# Design review: a minibinder against a YgjP-like metallopeptidase domain-containing protein

The starting design is a 64-residue helical minibinder that lays its first helix across a largely helical face of the target, a YgjP-like metallopeptidase domain-containing protein from Alphaproteobacteria. All structures and changes in binding described here come from a computational model, and none is measured.

Target sequence: MLDGWYREELRGAASALIERRQEQLGVHVQRFFTQRMKTKWGGSSPQRGTIRLNLELAKKDIECLDYVILHELAHFIAPDHSEGFIVLLDQHMPNWRQVKKHLNDLPLGEWPAQA

Starting binder sequence: MSKRERIVLDFKVARAEIFFKMAQLLAKAKSEKEAKEILEEKKKEYRELAKETEKKLEKLAKEE

Near the binder's N-terminus, Met1, Arg6, Leu9 and Lys12 meet a charged stretch of the target made up of Glu19, Arg20 and Glu23. In the middle of the helix, binder Val13, Ala16, Glu17 and Phe20 cover a mostly nonpolar surface that includes target Ala13, Ala16 and Ile62. Further along, binder Phe19 lies against target Glu9, Gln24 hydrogen-bonds to the target backbone, and the binder's Ala23 and Leu26 rest on target Trp5.

Each round mutates the baseline, meaning the best design so far, and is compared with it.

## Round 1: Met1 to Phe, Arg6 to Lys and Leu9 to Phe

In the baseline, binder Met1 lies against target Glu23, binder Arg6 forms a salt bridge with that same glutamate, and binder Leu9 rests on target Glu19 and Arg20. Predicted binding is reduced, and the baseline stays.

The model cannot place this variant reliably. Rigid aromatic rings may fit this charged stretch less well than the aliphatic chains they replace, but the three mutations cannot be judged separately.

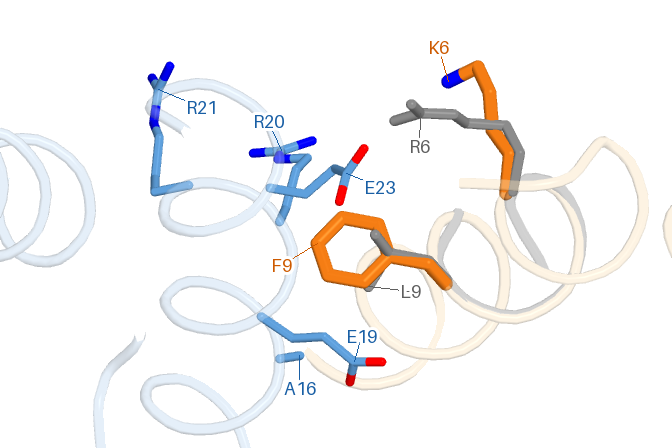
Leu9 to Phe and Arg6 to Lys, overlaid on the earlier pose near target Glu19, Arg20 and Glu23, with old side chains in gray, new ones in orange and target residues in blue. The close-ups each come from a single predicted structure, whose polar contacts are dashed; the discussion ignores those that don't recur across predictions.

## Round 2: Phe20 to Pro

Binder Phe20 sits in a hydrophobic patch formed by target Leu10, Ala13, Ala58, Ile62 and Leu65. The mutation is predicted to be deleterious and is dropped.

No trustworthy binding mode emerges. Proline offers far less nonpolar surface than phenylalanine and lacks the backbone NH that a helix needs, so it probably both vacates the patch and distorts the binding helix.

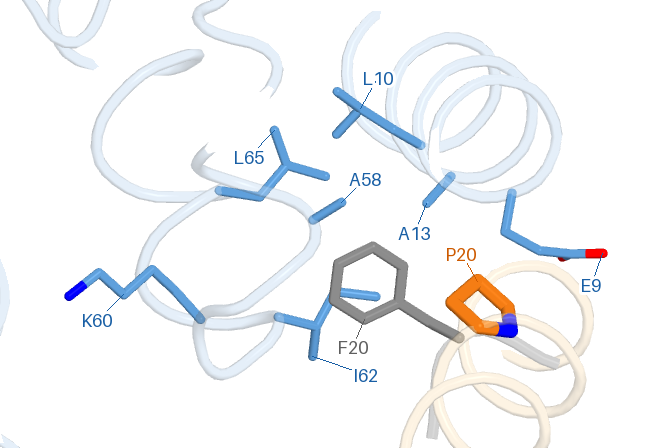
Phe20 to Pro, overlaid on the earlier pose among target Leu10, Ala13, Ala58, Ile62 and Leu65.

## Round 3: Phe19 to Lys, Glu32 to Asp and Lys51 to Glu

Binder Phe19 leans on target Glu9, while Glu32 and Lys51, in the binder's second helix, have no lasting contact with the target. Predicted affinity increases greatly, and all three mutations enter the baseline.

Binder Lys19 only grazes target Glu9, Asp32 and Glu51 stay clear of the interface, and the salt bridge from binder Arg6 to target Glu23 is lost. A positive side chain plausibly suits an acidic neighbor better than a phenyl ring does. The contacts hardly account for so large a gain, however, and it belongs to the mutations as a group.

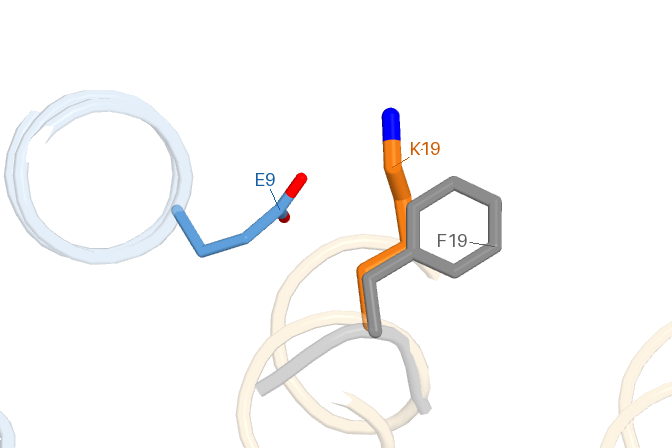
Phe19 to Lys beside target Glu9.

## Round 4: Arg6 to His

Binder Arg6 now only brushes target Glu23. With histidine in its place, predicted binding is essentially unchanged, so arginine stays.

His6 makes no persistent contact with the target. With the salt bridge already gone, this position probably has little to lose.

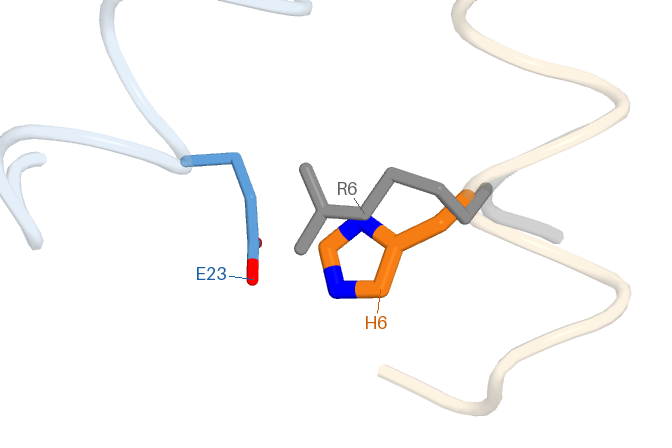
Arg6 to His near target Glu23.

## Round 5: Glu17 to Ile

Binder Glu17 lies against target Ile62. The modelled interface improves, and Ile17 is carried forward.

The isoleucine touches the same target residue, so the difference seems to lie in the chemistry of the contact. A carboxylate is costly to shield from water against a hydrocarbon side chain, whereas isoleucine makes a natural hydrophobic partner.

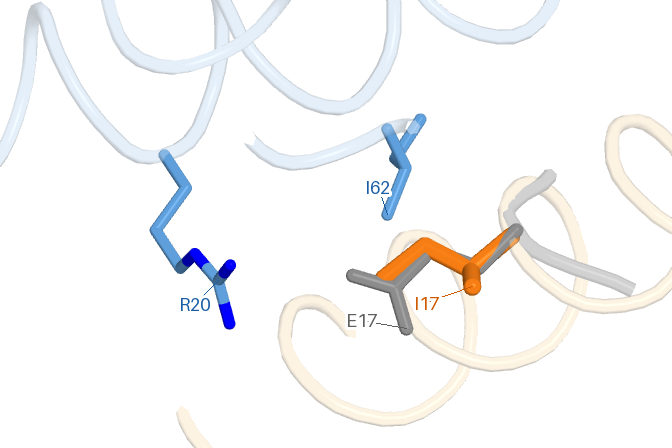
Glu17 to Ile with target Arg20 and Ile62.

## Round 6: Leu9 to Tyr, Asp10 to Ser and Ala16 to Leu

Binder Leu9 rests on target Glu19 and Arg20, and binder Asp10 just reaches that arginine. The binder's Ala16 skims target Gly12, Ala13 and Ala16. Predicted affinity decreases sharply, and the set is discarded.

The variant has no dependable docked position. Leucine may be too large where the helices pass so close, serine removes a charge complementary to target Arg20, and tyrosine adds bulk at position 9. Any of these could contribute.

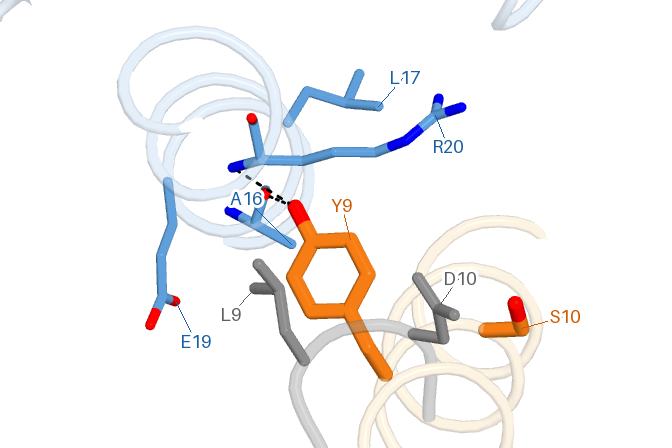
Leu9 to Tyr and Asp10 to Ser near target Ala16, Leu17, Glu19 and Arg20.

## Round 7: Val13 to Asn

Binder Val13 nestles against target Ala16 and Arg20. This mutation is predicted to be strongly deleterious, and valine is retained.

Asn13 still touches target Ala16 and hydrogen-bonds to target Glu19, but the wider interface rearranges. Binder Arg6 gains a salt bridge to that glutamate, binder Asp10 comes unfavorably close to it, and binder Ala16 meets target Gly12. Meanwhile, binder Met1, Leu9 and Leu26 lose their contacts with target Glu23, Arg20 and Trp5, respectively. Valine's compact nonpolar shape appears to seat the helix in a way that the new polar bonds cannot replace.

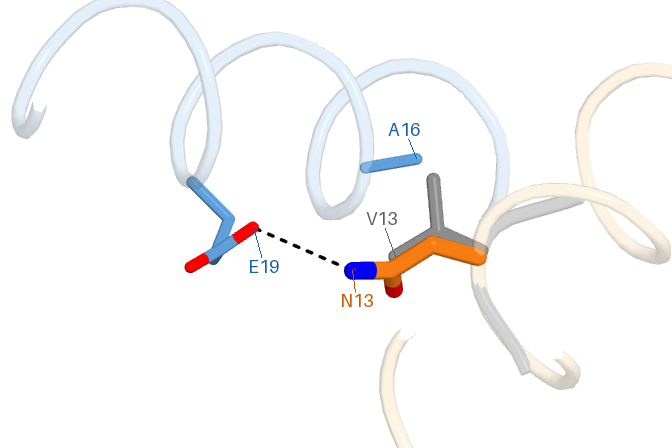
Val13 to Asn with target Ala16 and Glu19, the old binder overlaid on the new pose.

## Round 8: Lys30 to Glu

Lys30 lies in the loop between the binder's helices and does not engage the target. Reversing its charge is predicted to be neutral, and the baseline is kept.

Glu30 is likewise out of contact. Binder Leu26 loses touch with target Trp5, which suggests that this peripheral contact contributes little.

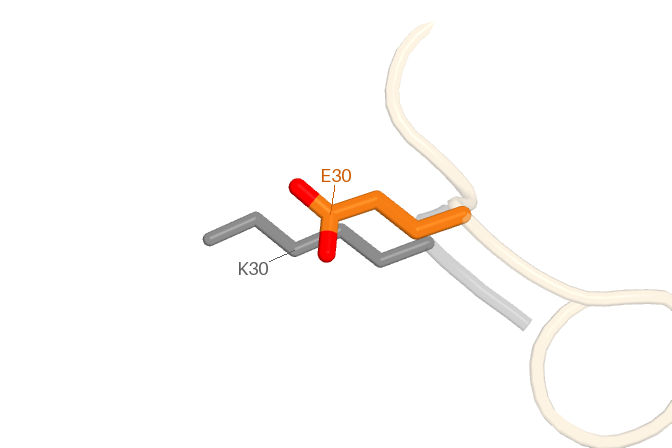
Lys30 to Glu, with no target residue near enough to draw.

## Round 9: Leu9 to Phe, Ile17 to Ala and Phe20 to Leu

Binder Leu9 contacts target Glu19 and Arg20, binder Ile17 contacts target Ile62, and binder Phe20 covers target Leu10, Ala13, Ala58 and Ile62. The modelled interface deteriorates severely, so none of the mutations is kept.

The model finds no convincing arrangement for the complex. Shrinking both residues that meet target Ile62 probably leaves the hydrophobic patch underfilled, though the ring at position 9 may share the blame.

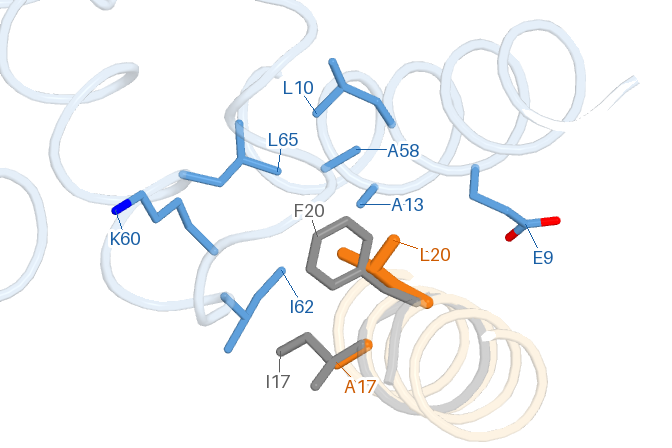
Phe20 to Leu and Ile17 to Ala, overlaid on the earlier pose near target Leu10, Ala13, Ala58 and Ile62.

## Round 10: Val13 to Ile

This mutation adds one carbon to binder Val13, which lies against target Ala16 and Arg20. Predicted binding is greatly reduced, and valine stays.

Ile13 keeps the same partners, and binder Ala16 even settles against target Ala13, so the contacts do not explain the loss. Taken with the asparagine result, it suggests a site that is sensitive to exact shape, where hydrophobicity alone is not enough.

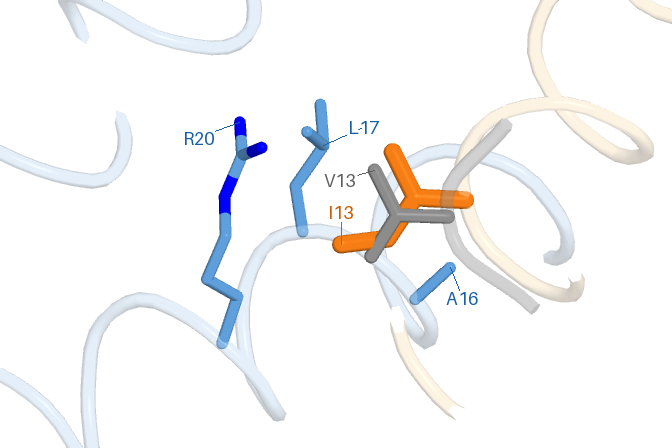
Val13 to Ile with target Ala16, Leu17 and Arg20.

## Round 11: Ala16 to Lys, Phe20 to Met and Ala23 to His

Binder Ala16 lightly touches target Gly12, Ala13 and Ala16, binder Phe20 occupies the hydrophobic patch, and binder Ala23 sits against target Trp5 and Glu9. There is a large decrease in predicted affinity, and the variant is set aside.

The binder shifts, and none of the new side chains holds a contact with the target. Binder Leu9 leaves target Arg20, binder Gln24 loses its bond to the backbone of target Lys60, and binder Leu26 leaves target Trp5. Enlarging the alanines while removing the aromatic ring may push the helix out of its seat, although no single cause is isolated.

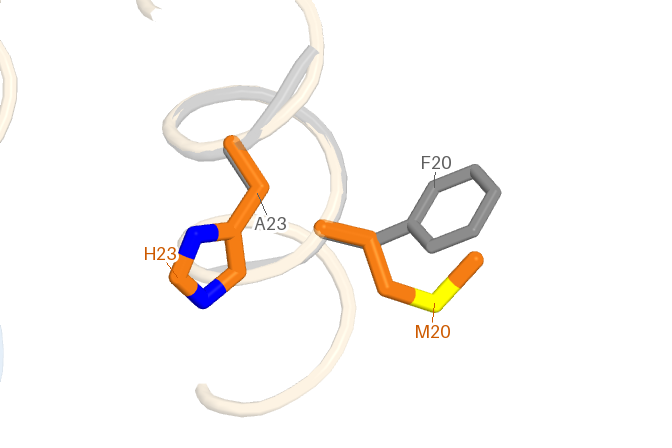
Phe20 to Met and Ala23 to His, the old binder overlaid on the new pose, with no target residue near enough to draw.

## Round 12: Gln24 to Val

Binder Gln24 hydrogen-bonds to the backbone of target Ala58 and Lys60, where a helix runs into a loop. Predicted binding is much reduced with valine, which is not adopted.

The placement of the binder becomes uncertain. Valine is short and has no side-chain donor or acceptor, so it likely leaves those backbone groups without a partner.

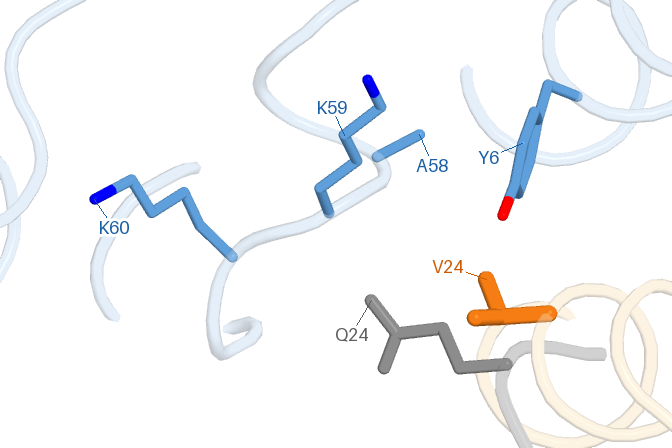
Gln24 to Val near target Tyr6, Ala58, Lys59 and Lys60.

## Round 13: Ala23 to Gln

The methyl group of binder Ala23 sits against target Trp5 and Glu9. The modelled interface deteriorates, and alanine remains.

Gln23 preserves both contacts and adds a hydrogen bond to target Trp5, so no lost interaction accounts for the result. Possibly the cost of ordering and desolvating a longer polar chain in close quarters outweighs the new bond.

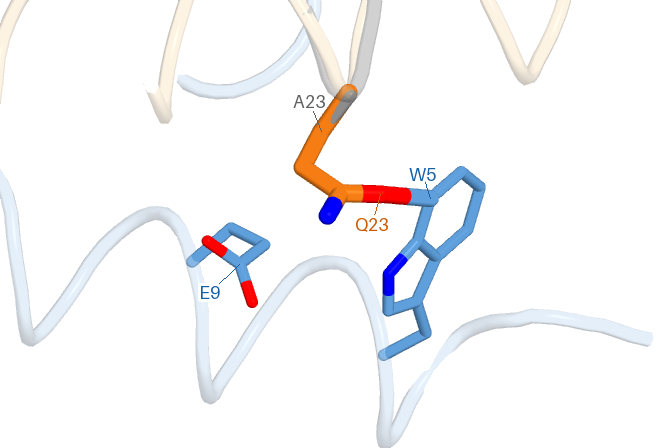
Ala23 to Gln with target Trp5 and Glu9.

## Round 14: Val13 to Ala, Phe20 to Tyr and Ala23 to Arg

Binder Val13 touches target Ala16 and Arg20, binder Phe20 fills the patch around target Ile62, and binder Ala23 meets target Trp5 and Glu9. Together the mutations are predicted to be highly deleterious, and the baseline stands.

The model does not settle on a credible complex. Alanine may leave a gap at position 13, tyrosine brings a hydroxyl to a nonpolar site, and arginine may crowd target Trp5. These explanations cannot be told apart here.

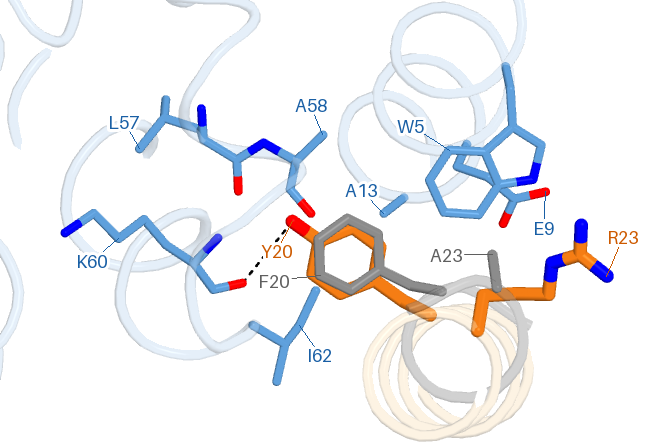
Phe20 to Tyr and Ala23 to Arg near target Trp5, Glu9, Ala13, Ala58 and Ile62.

## Round 15: Lys12 to Arg

Binder Lys12 forms a salt bridge with target Glu19. The swap leaves predicted affinity about where it was, and lysine is kept.

Arg12 forms the same bridge, suggesting that either long, positively charged side chain can serve here.

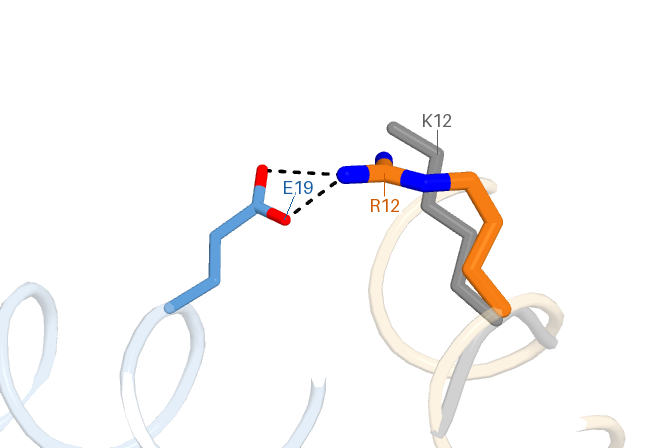
Lys12 to Arg with target Glu19.

## Round 16: Gln24 to His

Histidine replaces the amide through which binder Gln24 bonds to the backbone of target Ala58 and Lys60. Predicted affinity decreases, so glutamine stays.

His24 keeps the hydrogen bond to target Ala58 and lies against target Tyr6, Ala58 and Lys59, but the bond to Lys60 is gone. Preserving part of the polar pairing may be why it fares less badly than valine.

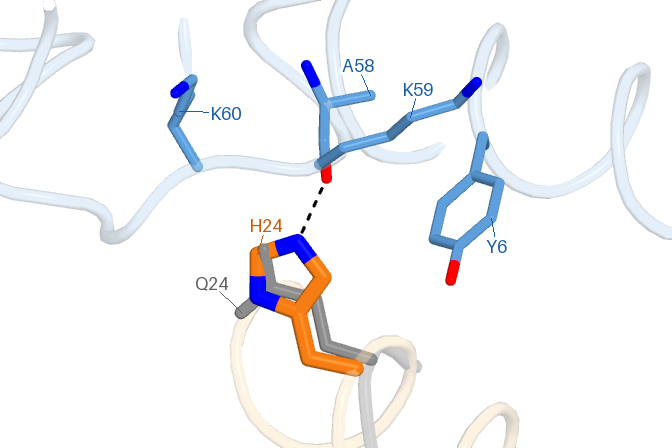
Gln24 to His with target Tyr6, Ala58, Lys59 and Lys60.

## Round 17: Gln24 to Ile

Here isoleucine takes the place of binder Gln24, the hydrogen-bonding partner of target Ala58 and Lys60. The modelled interface deteriorates badly, and the mutation is dropped.

As with valine, the binding mode is unresolved. The extra carbon presumably does nothing to satisfy the target's polar backbone groups.

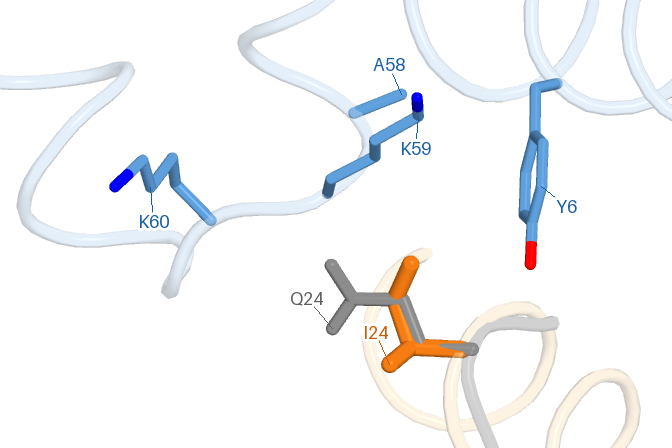
Gln24 to Ile near target Tyr6, Ala58, Lys59 and Lys60.

## Round 18: Gln24 to Leu

Leucine is close in size to binder Gln24, which reaches the backbone of target Ala58 and Lys60. It is predicted to be strongly deleterious, leaving the baseline as it is.

Leu24 rests against target Lys59 and makes no hydrogen bond. Since leucine favors helices and is not beta-branched like valine or isoleucine, the missing amide is the likeliest common cause of these losses.

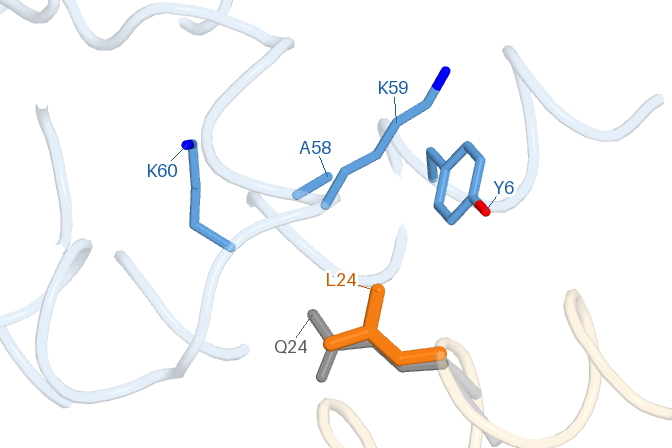
Gln24 to Leu with target Tyr6, Ala58, Lys59 and Lys60.

## Round 19: Met22 to Glu

Binder Met22 belongs to the binding helix but makes no sustained contact with the target. Predicted binding is improved, and Glu22 joins the baseline.

Glu22 does not engage the target either, so direct contacts offer no explanation. It may act indirectly, perhaps by pairing with binder Lys19 one turn away and steadying the helix.

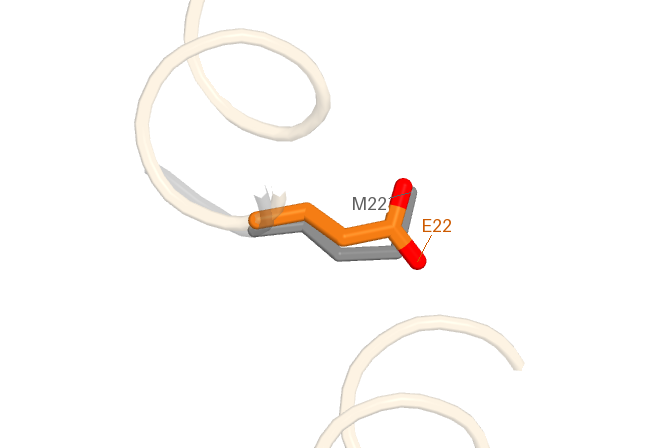
Met22 to Glu, with no target residue near enough to draw.

## The final design and what the target wants

The best design is the baseline after round 19. It carries Glu17 to Ile, Phe19 to Lys, Met22 to Glu, Glu32 to Asp and Lys51 to Glu, and its predicted binding is greatly improved over the start.

Final binder sequence: MSKRERIVLDFKVARAIIKFKEAQLLAKAKSDKEAKEILEEKKKEYRELAEETEKKLEKLAKEE

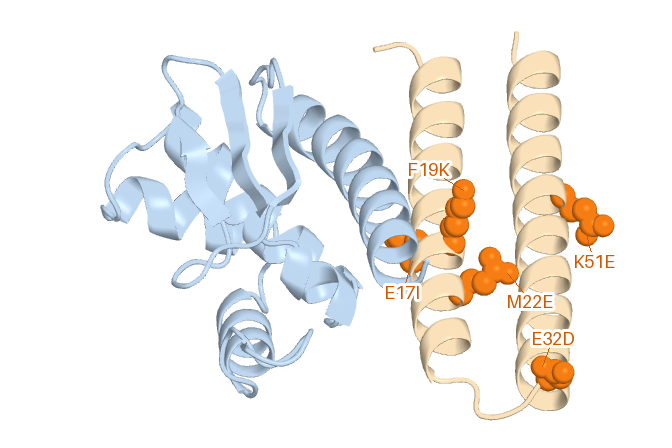
The whole final complex, with the target in pale blue, the binder in pale orange and the side chains that differ from the start as orange spheres.

The final interface is modelled with confidence. Binder Asp10 forms a salt bridge with target Arg20, binder Lys19 lies against target Glu9, and binder Ala27 touches target Tyr6.

The predictions favor a helix held by binder positions 13, 17, 20 and 24. Position 13 needs the fit of valine against target Ala16 and Arg20, where even isoleucine is a poor substitute. Position 17 prefers isoleucine to an acid against target Ile62. Position 20 is best left as phenylalanine in the hydrophobic patch, although only proline is tested there alone. Position 24 calls for glutamine, whose amide reaches the backbone of target Ala58 and Lys60.

Around this core, the predictions favor alanine at binder position 23, lysine or arginine at 12 opposite target Glu19, and glutamate over methionine at 22. Support for the binder's Leu9, Asp10, Ala16 and Lys19 is weaker, since it comes from combined mutations. Binder positions 6 and 30 tolerate the changes tried. The model argues against proline within the binding helix, nonpolar replacements for binder Gln24, and extra bulk where the helices pass closely, even when it brings a new hydrogen bond.